# Side-chain edits in a minibinder against ribosome-binding factor A

The binder covered a surface of bacterial ribosome-binding factor A made up of β-strands bearing aromatic and small polar side chains, the helices beside them, and a partly hydrophobic C-terminal tail. All structures and binding effects described here were computed, and none was measured.

Target sequence: MGIRLERLSKTIQEEVSSLIRDKLDPAEWGWISVTAVKLSKDLRDAVVFITVFPEEKEKKVLEKLNSMGGFIRKHLSRRLDTKTVPKLRFEIDTLTKLVEKGKLNLPEV

Starting binder, 89 residues: SVKELLDDIQNFLDSIRKKVPKDNEIVQFIIQRLQNQLDELKTYLKEGFDLKDLYIHGIHLARIVYRFSKEVGINDEEAKEFRKKYGLS

Here is the predicted structure of the unmutated complex.
Amino acid sequence: MGIRLERLSKTIQEEVSSLIRDKLDPAEWGWISVTAVKLSKDLRDAVVFITVFPEEKEKKVLEKLNSMGGFIRKHLSRRLDTKTVPKLRFEIDTLTKLVEKGKLNLPEV
Amino acid sequence: SVKELLDDIQNFLDSIRKKVPKDNEIVQFIIQRLQNQLDELKTYLKEGFDLKDLYIHGIHLARIVYRFSKEVGINDEEAKEFRKKYGLS
């Protein structure tokens, strides 16, 4: 169960990243990285966390990626060995943004 | 070069990984997210994307990794060299 969840998350991350590289030119959309994928326990939903550089392009990128949900799911259906493909939602990786701004209060080593 | 920059980021991230608590889930999640971003830059480099733009984005990632090292209290010679080489703050 846990191994299947991890494999599916990794595959989603890899395939979404590949689609972004193929479809969204960095000159127009900025540099987009998939930093994490979180799957629901029933595998019906996935949250794809992204970073966007420069930050000004975040809203445009989120709107574009969320509008591509059906296209992305169709692409994944050809690559995943599951009966159902999770419904995808894209969100900005706020954890990484907090690190960038020096606003995380982490334990010192 | 871009290759050298990405290699240096990888080496520094690996150094951080050795120095931080393995059982702190938040720290480990951040490391994995930084690793994923670095892997993406390496893929863009392999696929022949524009080197000037890659370098700019690579420096942005280097700054984030360096700031992460400061957040976890790392200020050793390796961190100082990394900061100095790429002009990070």

Each step made one edit to the binder and was compared with the current lead, initially the starting design.

## 1. Isoleucine 30 to valine

Ile30, in binder helix 2, lay against target Leu95, Val99 and Leu106. Shortening it to valine left predicted binding about the same, and the lead stood. Val30 kept Leu95 and Val99 while binder Val27 picked up Leu106, which may have offset the missing carbon.

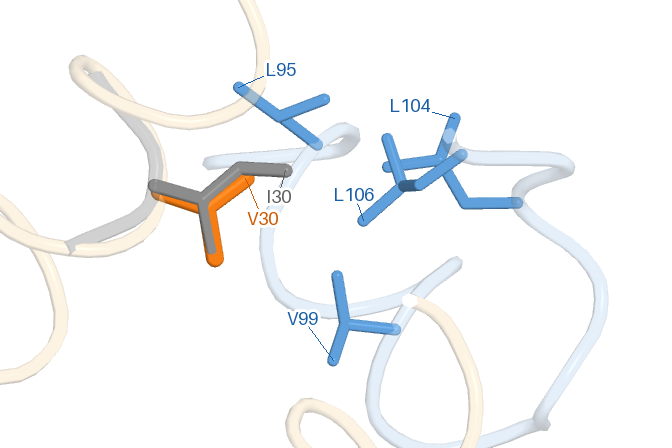
Isoleucine 30 to valine near target Leu95, Val99 and Leu106, with the old side chain gray, the new one orange and target residues blue. Dashes in these pictures mark polar contacts in a single prediction; the text goes by what most predictions agree on, which may be fewer bonds.

## 2. Valine 72 to isoleucine

In binder helix 3, Val72 touched target Leu106 and shared a backbone hydrogen bond with Val109. Isoleucine made no clear predicted difference and was not retained. It added contact with Val109 and preserved the backbone bond, which probably depended little on the side chain.

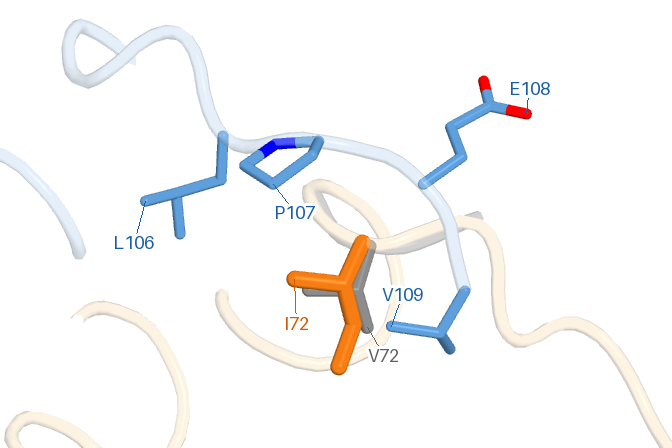
Valine 72 to isoleucine beside target Leu106 and Val109.

## 3. Tyrosine 44 to alanine

Tyr44 of binder helix 2 rested against target Arg21 and Trp31. Alanine produced a large predicted gain, and this variant became the current lead. Ala44 only grazed those residues. Binder Glu40 traded its salt bridge with target Arg21 for contacts with Gln13 and Ser17, while binder Asn36 also reached Gln13. The bulky ring may have kept the helix from settling against the target.

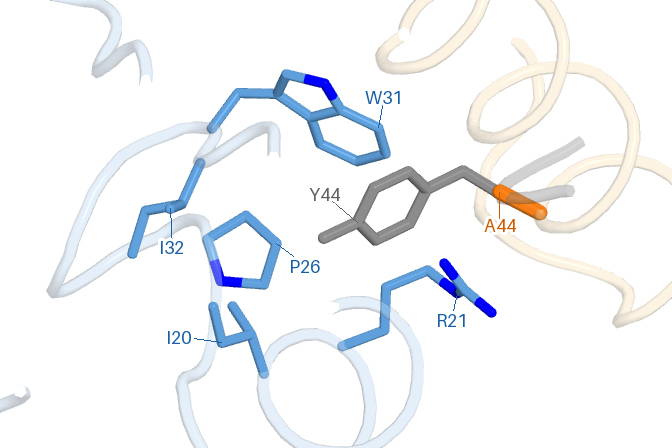
Tyrosine 44 to alanine near target Arg21 and Trp31.

## 4. Arginine 67 to valine

Arg67, in binder helix 3, hydrogen-bonded to the backbone of target Glu100. The valine variant was less likely to bind, by the model, and was dropped. Val67 lost that bond and scarcely reached the target. Its β-branched shape, poorly suited to helices, may have mattered more than the bond.

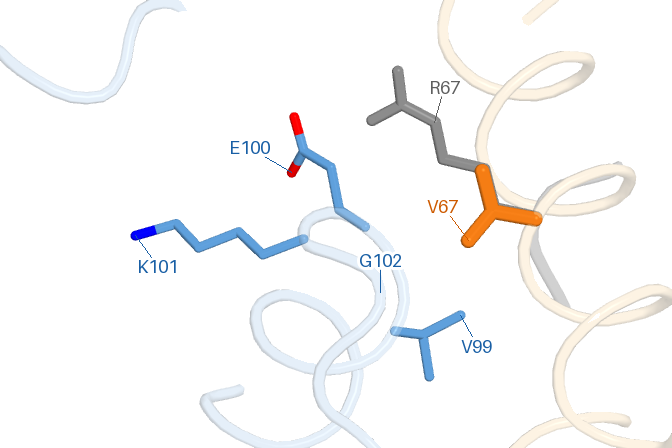
Arginine 67 to valine near target Val99, Glu100 and Gly102.

## 5. Aspartate 23 to glutamate

Asp23 sat in a binder loop without lasting target contact. With glutamate the prediction was essentially unchanged, as was the lead. The longer side chain also found no partner, consistent with a position outside the interface.

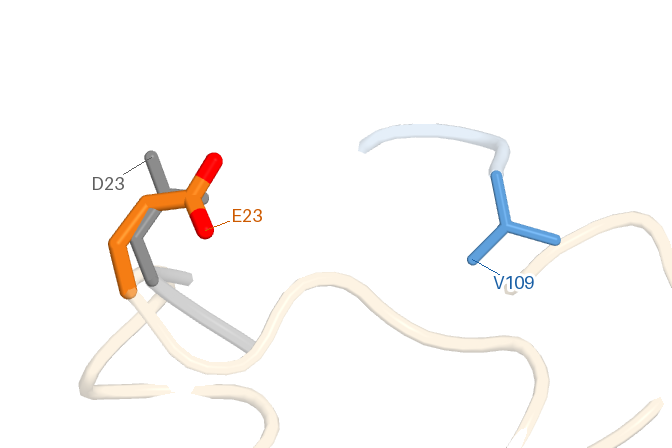
Aspartate 23 to glutamate, shown with target Val109.

## 6. Leucine 54 to arginine

Leu54 of binder helix 3 leaned on target Trp31. Arginine brought a predicted loss and was set aside. Arg54 made no persistent target contact, and binder His57 lost target Phe53. A long, charged side chain may have unsettled the packing around these aromatic rings.

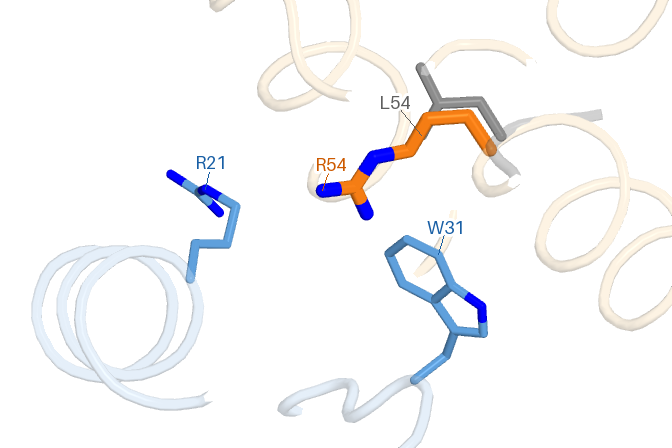
Leucine 54 to arginine near target Arg21 and Trp31.

## 7. Arginine 33 to asparagine

From binder helix 2, Arg33 stretched across target Thr35, Ala36 and Leu95 and formed a salt bridge with Asp93. A large predicted loss ruled out asparagine. Asn33 still touched Thr35 and hydrogen-bonded to Asp93, but a short neutral amide apparently could not replace arginine's reach and charge.

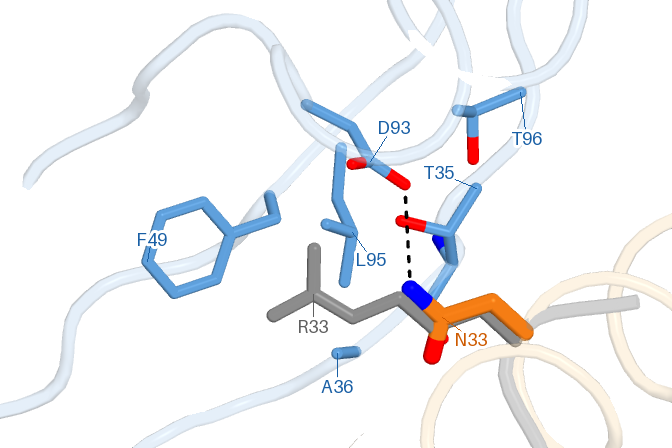
Arginine 33 to asparagine near target Thr35, Asp93 and Leu95.

## 8. Arginine 67 to alanine

Binder Arg67, with its hydrogen bond to the target Glu100 backbone, was next cut back to alanine. Predicted binding held level, and the lead kept arginine. Ala67 touched Glu100, and binder Arg63 formed a salt bridge to that residue. This compensation, or alanine's ease in a helix, could explain the contrast with valine.

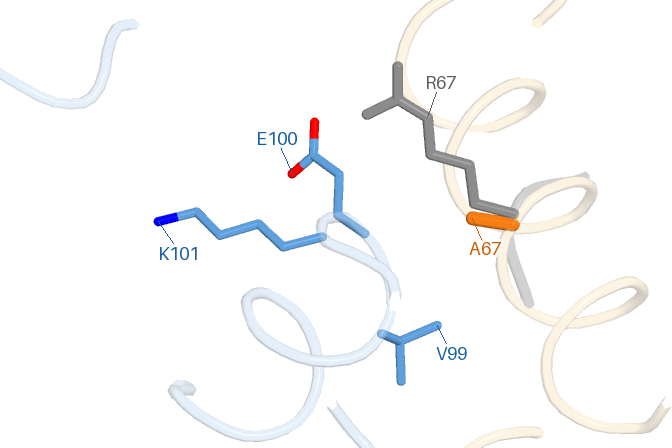
Arginine 67 to alanine beside target Val99 and Glu100.

## 9. Isoleucine 30 to alanine

In the current lead, binder Ile30 contacted target Leu95 and Val99. The model found the alanine variant less likely to bind, so isoleucine stayed. Ala30 merely brushed Leu95, suggesting that this hydrophobic patch needed at least the bulk of valine.

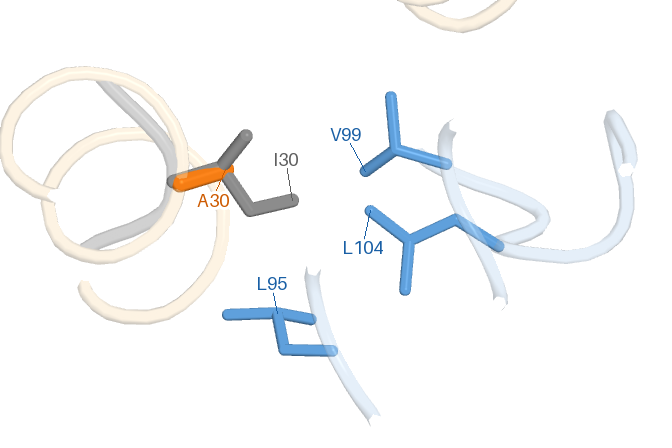
Isoleucine 30 to alanine near target Leu95 and Val99.

## 10. Phenylalanine 68 to proline

Phe68, within binder helix 3, covered target Val99. Proline caused a large predicted loss and was discarded. Pro68 touched both Val99 and Leu106 of the target, so its contacts did not explain the result. Proline lacks a backbone amide hydrogen and probably destabilized the helix.

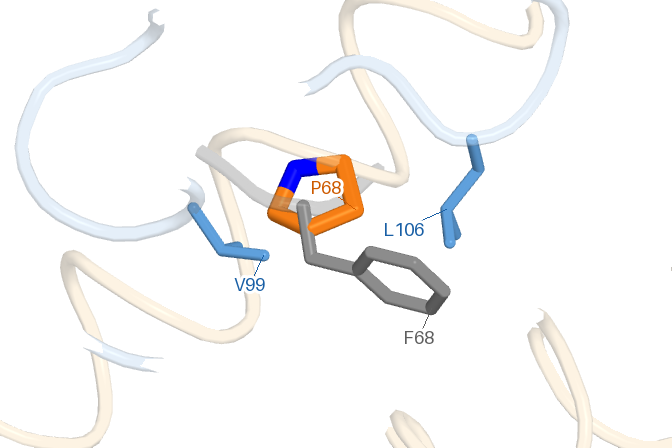
Phenylalanine 68 to proline beside target Val99 and Leu106.

## 11. Histidine 57 to lysine

His57 of binder helix 3 met both Trp31 and Phe53 on the target strands. With lysine the design was far less likely to bind, by the model, and the lead stood. Lys57 retained only Trp31. A flexible, charged chain was presumably a poor substitute for a flat ring against aromatic partners.

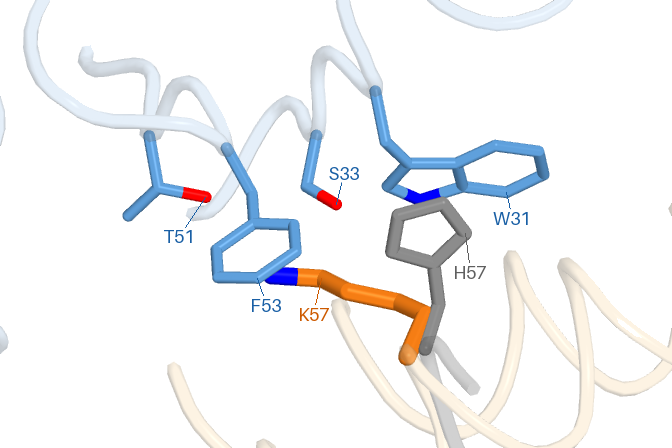
Histidine 57 to lysine near target Trp31 and Phe53.

## 12. Glutamate 40 to asparagine

Glu40, in binder helix 2, hydrogen-bonded to target Gln13, Ser17, Ser33 and the Val34 backbone. Asparagine gave a predicted gain and joined Ala44 in the current lead. Asn40 bonded to target Arg21, Ser33 and the Ile32 backbone, and binder Phe49 regained target Trp31. A compact amide, able both to donate and to accept hydrogen bonds, may have matched this strand better than a carboxylate.

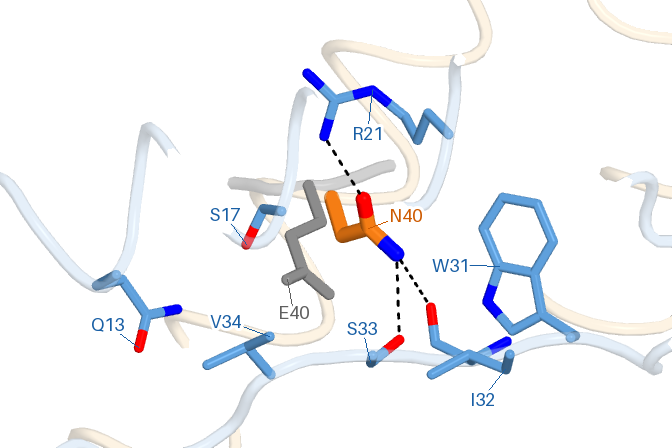
Glutamate 40 to asparagine near target Arg21, Ile32 and Ser33.

## 13. Histidine 60 to tryptophan

On binder helix 3, His60 touched target Phe53 and hydrogen-bonded to Glu100. Tryptophan was neutral in the prediction and was not adopted. It reproduced both interactions, suggesting room for a larger ring but little benefit from one.

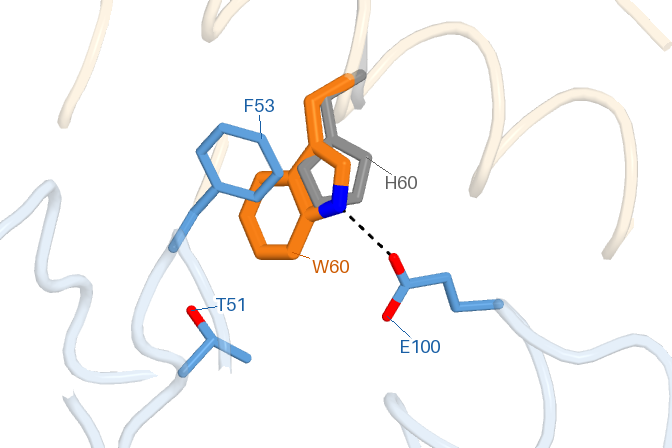
Histidine 60 to tryptophan beside target Phe53 and Glu100.

## 14. Arginine 33 to tryptophan

Binder Arg33 still paired with target Asp93 and lay along Thr35, Ala36 and Leu95. Substituting tryptophan led to a large predicted loss, and arginine remained. The model could not place this variant reliably, leaving its contacts unknown. Loss of the positive charge, shared with asparagine, was a plausible cause.

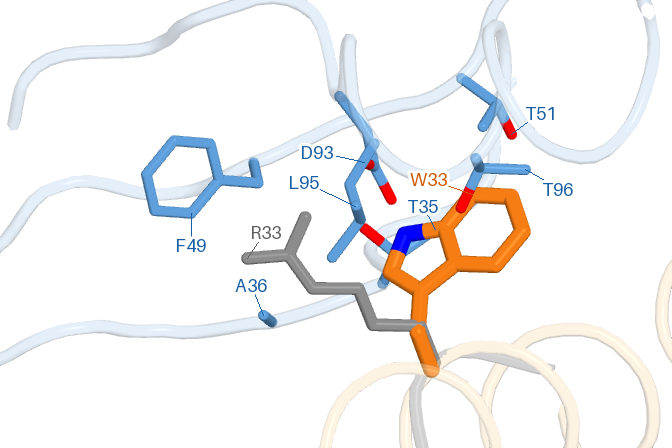
Arginine 33 to tryptophan, overlaid on the earlier design's pose, near target Thr35, Asp93 and Leu95.

## 15. Glutamine 37 to methionine

Gln37 of binder helix 2 sat against target Ser33 and Thr35. Methionine made the design more likely to bind, by the model, and was carried forward with Asn40 and Ala44. Met37 spanned target Thr35 and Thr51, while binder Phe68, Glu71 and Val72 gained contact with target Leu106. Its flexible, nonpolar chain probably suited the threonine methyl groups.

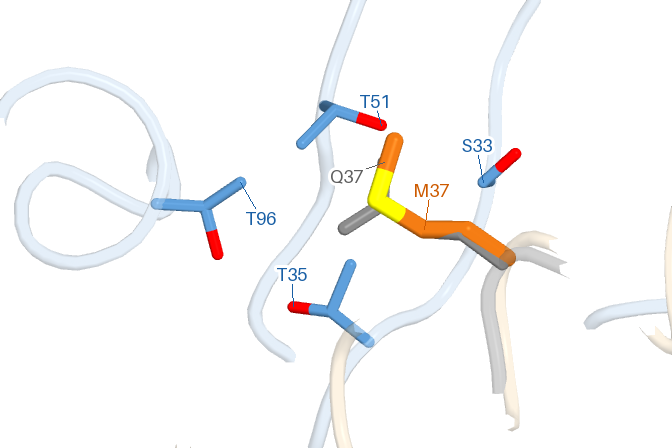
Glutamine 37 to methionine near target Ser33, Thr35 and Thr51.

## 16. Leucine 54 to methionine

Binder Leu54, adjoining target Trp31, was this time replaced by methionine. Neither gain nor loss was predicted, so leucine stayed. Met54 had no consistent target contact, which suggested that arginine's earlier penalty arose from its charge more than from losing Trp31.

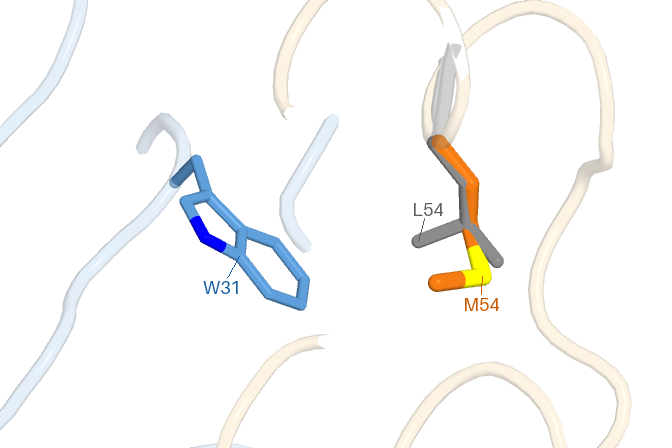
Leucine 54 to methionine beside target Trp31.

## 17. Histidine 57 to arginine

Binder His57 continued to bridge target Trp31 and Phe53. The predicted loss with arginine was large, and the edit was dropped. Like lysine, Arg57 kept only Trp31, and binder Asn40 also lost its bonds to target Ile32 and Ser33. The site appeared to favor a compact ring over a long cation.

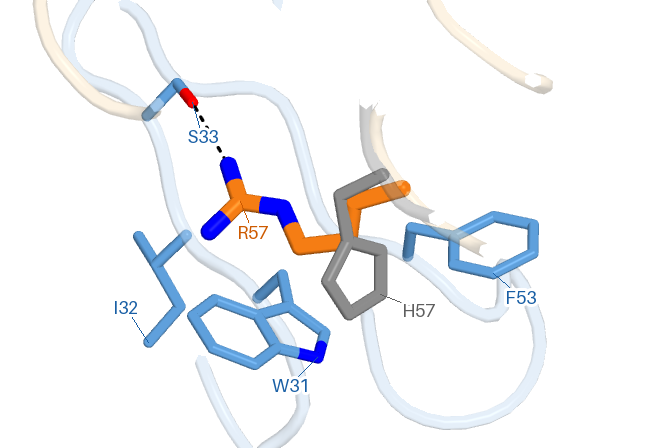
Histidine 57 to arginine near target Trp31, Ser33 and Phe53.

## 18. Leucine 41 to methionine

Leu41, in binder helix 2, also bordered target Trp31. The methionine variant was about as likely to bind, by the model, and did not displace the lead. Met41 held the same contact, so either nonpolar chain seemed adequate.

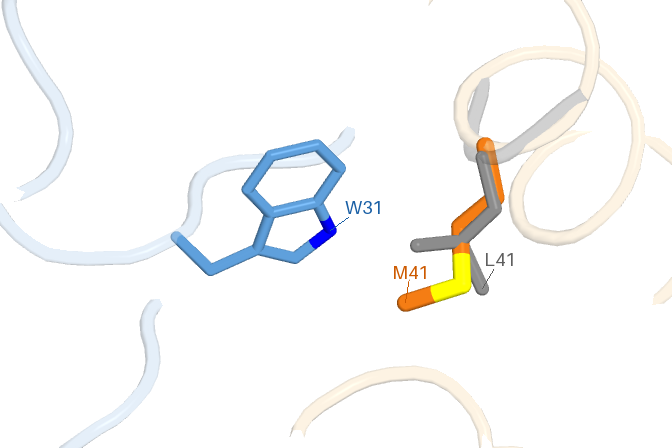
Leucine 41 to methionine beside target Trp31.

## 19. Leucine 34 to glutamine

Leu34 of binder helix 2 made only glancing contact with target Thr96. Glutamine left the prediction much as before and was not kept. Gln34 just reached target Val99, and although some contacts with the target's tail lapsed, this position probably contributed little directly.

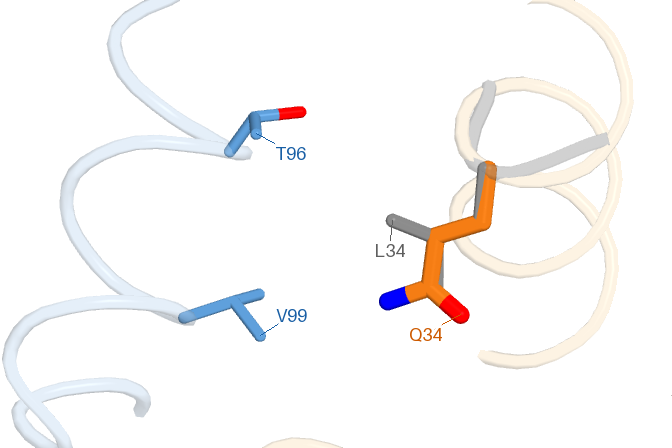
Leucine 34 to glutamine near target Thr96 and Val99.

## The final design and what the target favors

The best design came from step 15 and combined tyrosine 44 to alanine, glutamate 40 to asparagine and glutamine 37 to methionine. It showed a large predicted gain over the start, with a confidently modelled interface.

Final binder: SVKELLDDIQNFLDSIRKKVPKDNEIVQFIIQRLQNMLDNLKTALKEGFDLKDLYIHGIHLARIVYRFSKEVGINDEEAKEFRKKYGLS

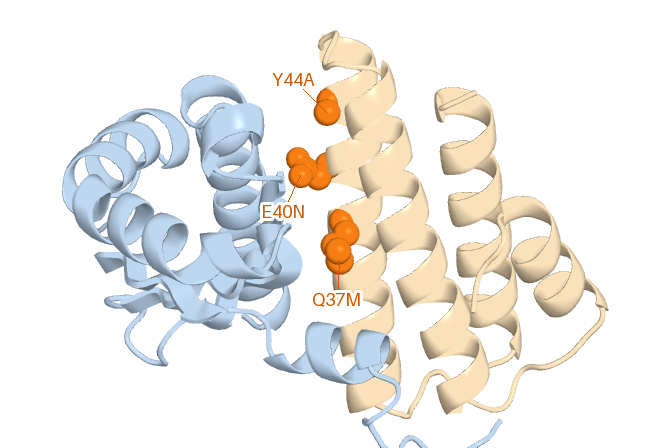
The final complex, with the target pale blue, the binder pale orange and side chains that differ from the start as orange spheres.

Along binder helix 2, the predictions favored arginine at position 33 to pair with target Asp93, methionine at 37 over the strand threonines, asparagine at 40 for hydrogen bonds to the strand, and a small residue at 44 beside target Trp31. Position 30 needed a hydrophobic side chain, valine or isoleucine, against target Leu95 and Val99.

On binder helix 3, they favored histidine at 57 against target Trp31 and Phe53, a nonpolar residue at 54, and phenylalanine over proline at 68. Binder positions 23, 34, 41, 60 and 72 each tolerated the one substitution tried. By the model, the changes to avoid were removing Arg33, placing long cations at 54 or 57, restoring tyrosine at 44, shrinking 30 to alanine, and introducing the poor helix formers valine at 67 or proline at 68.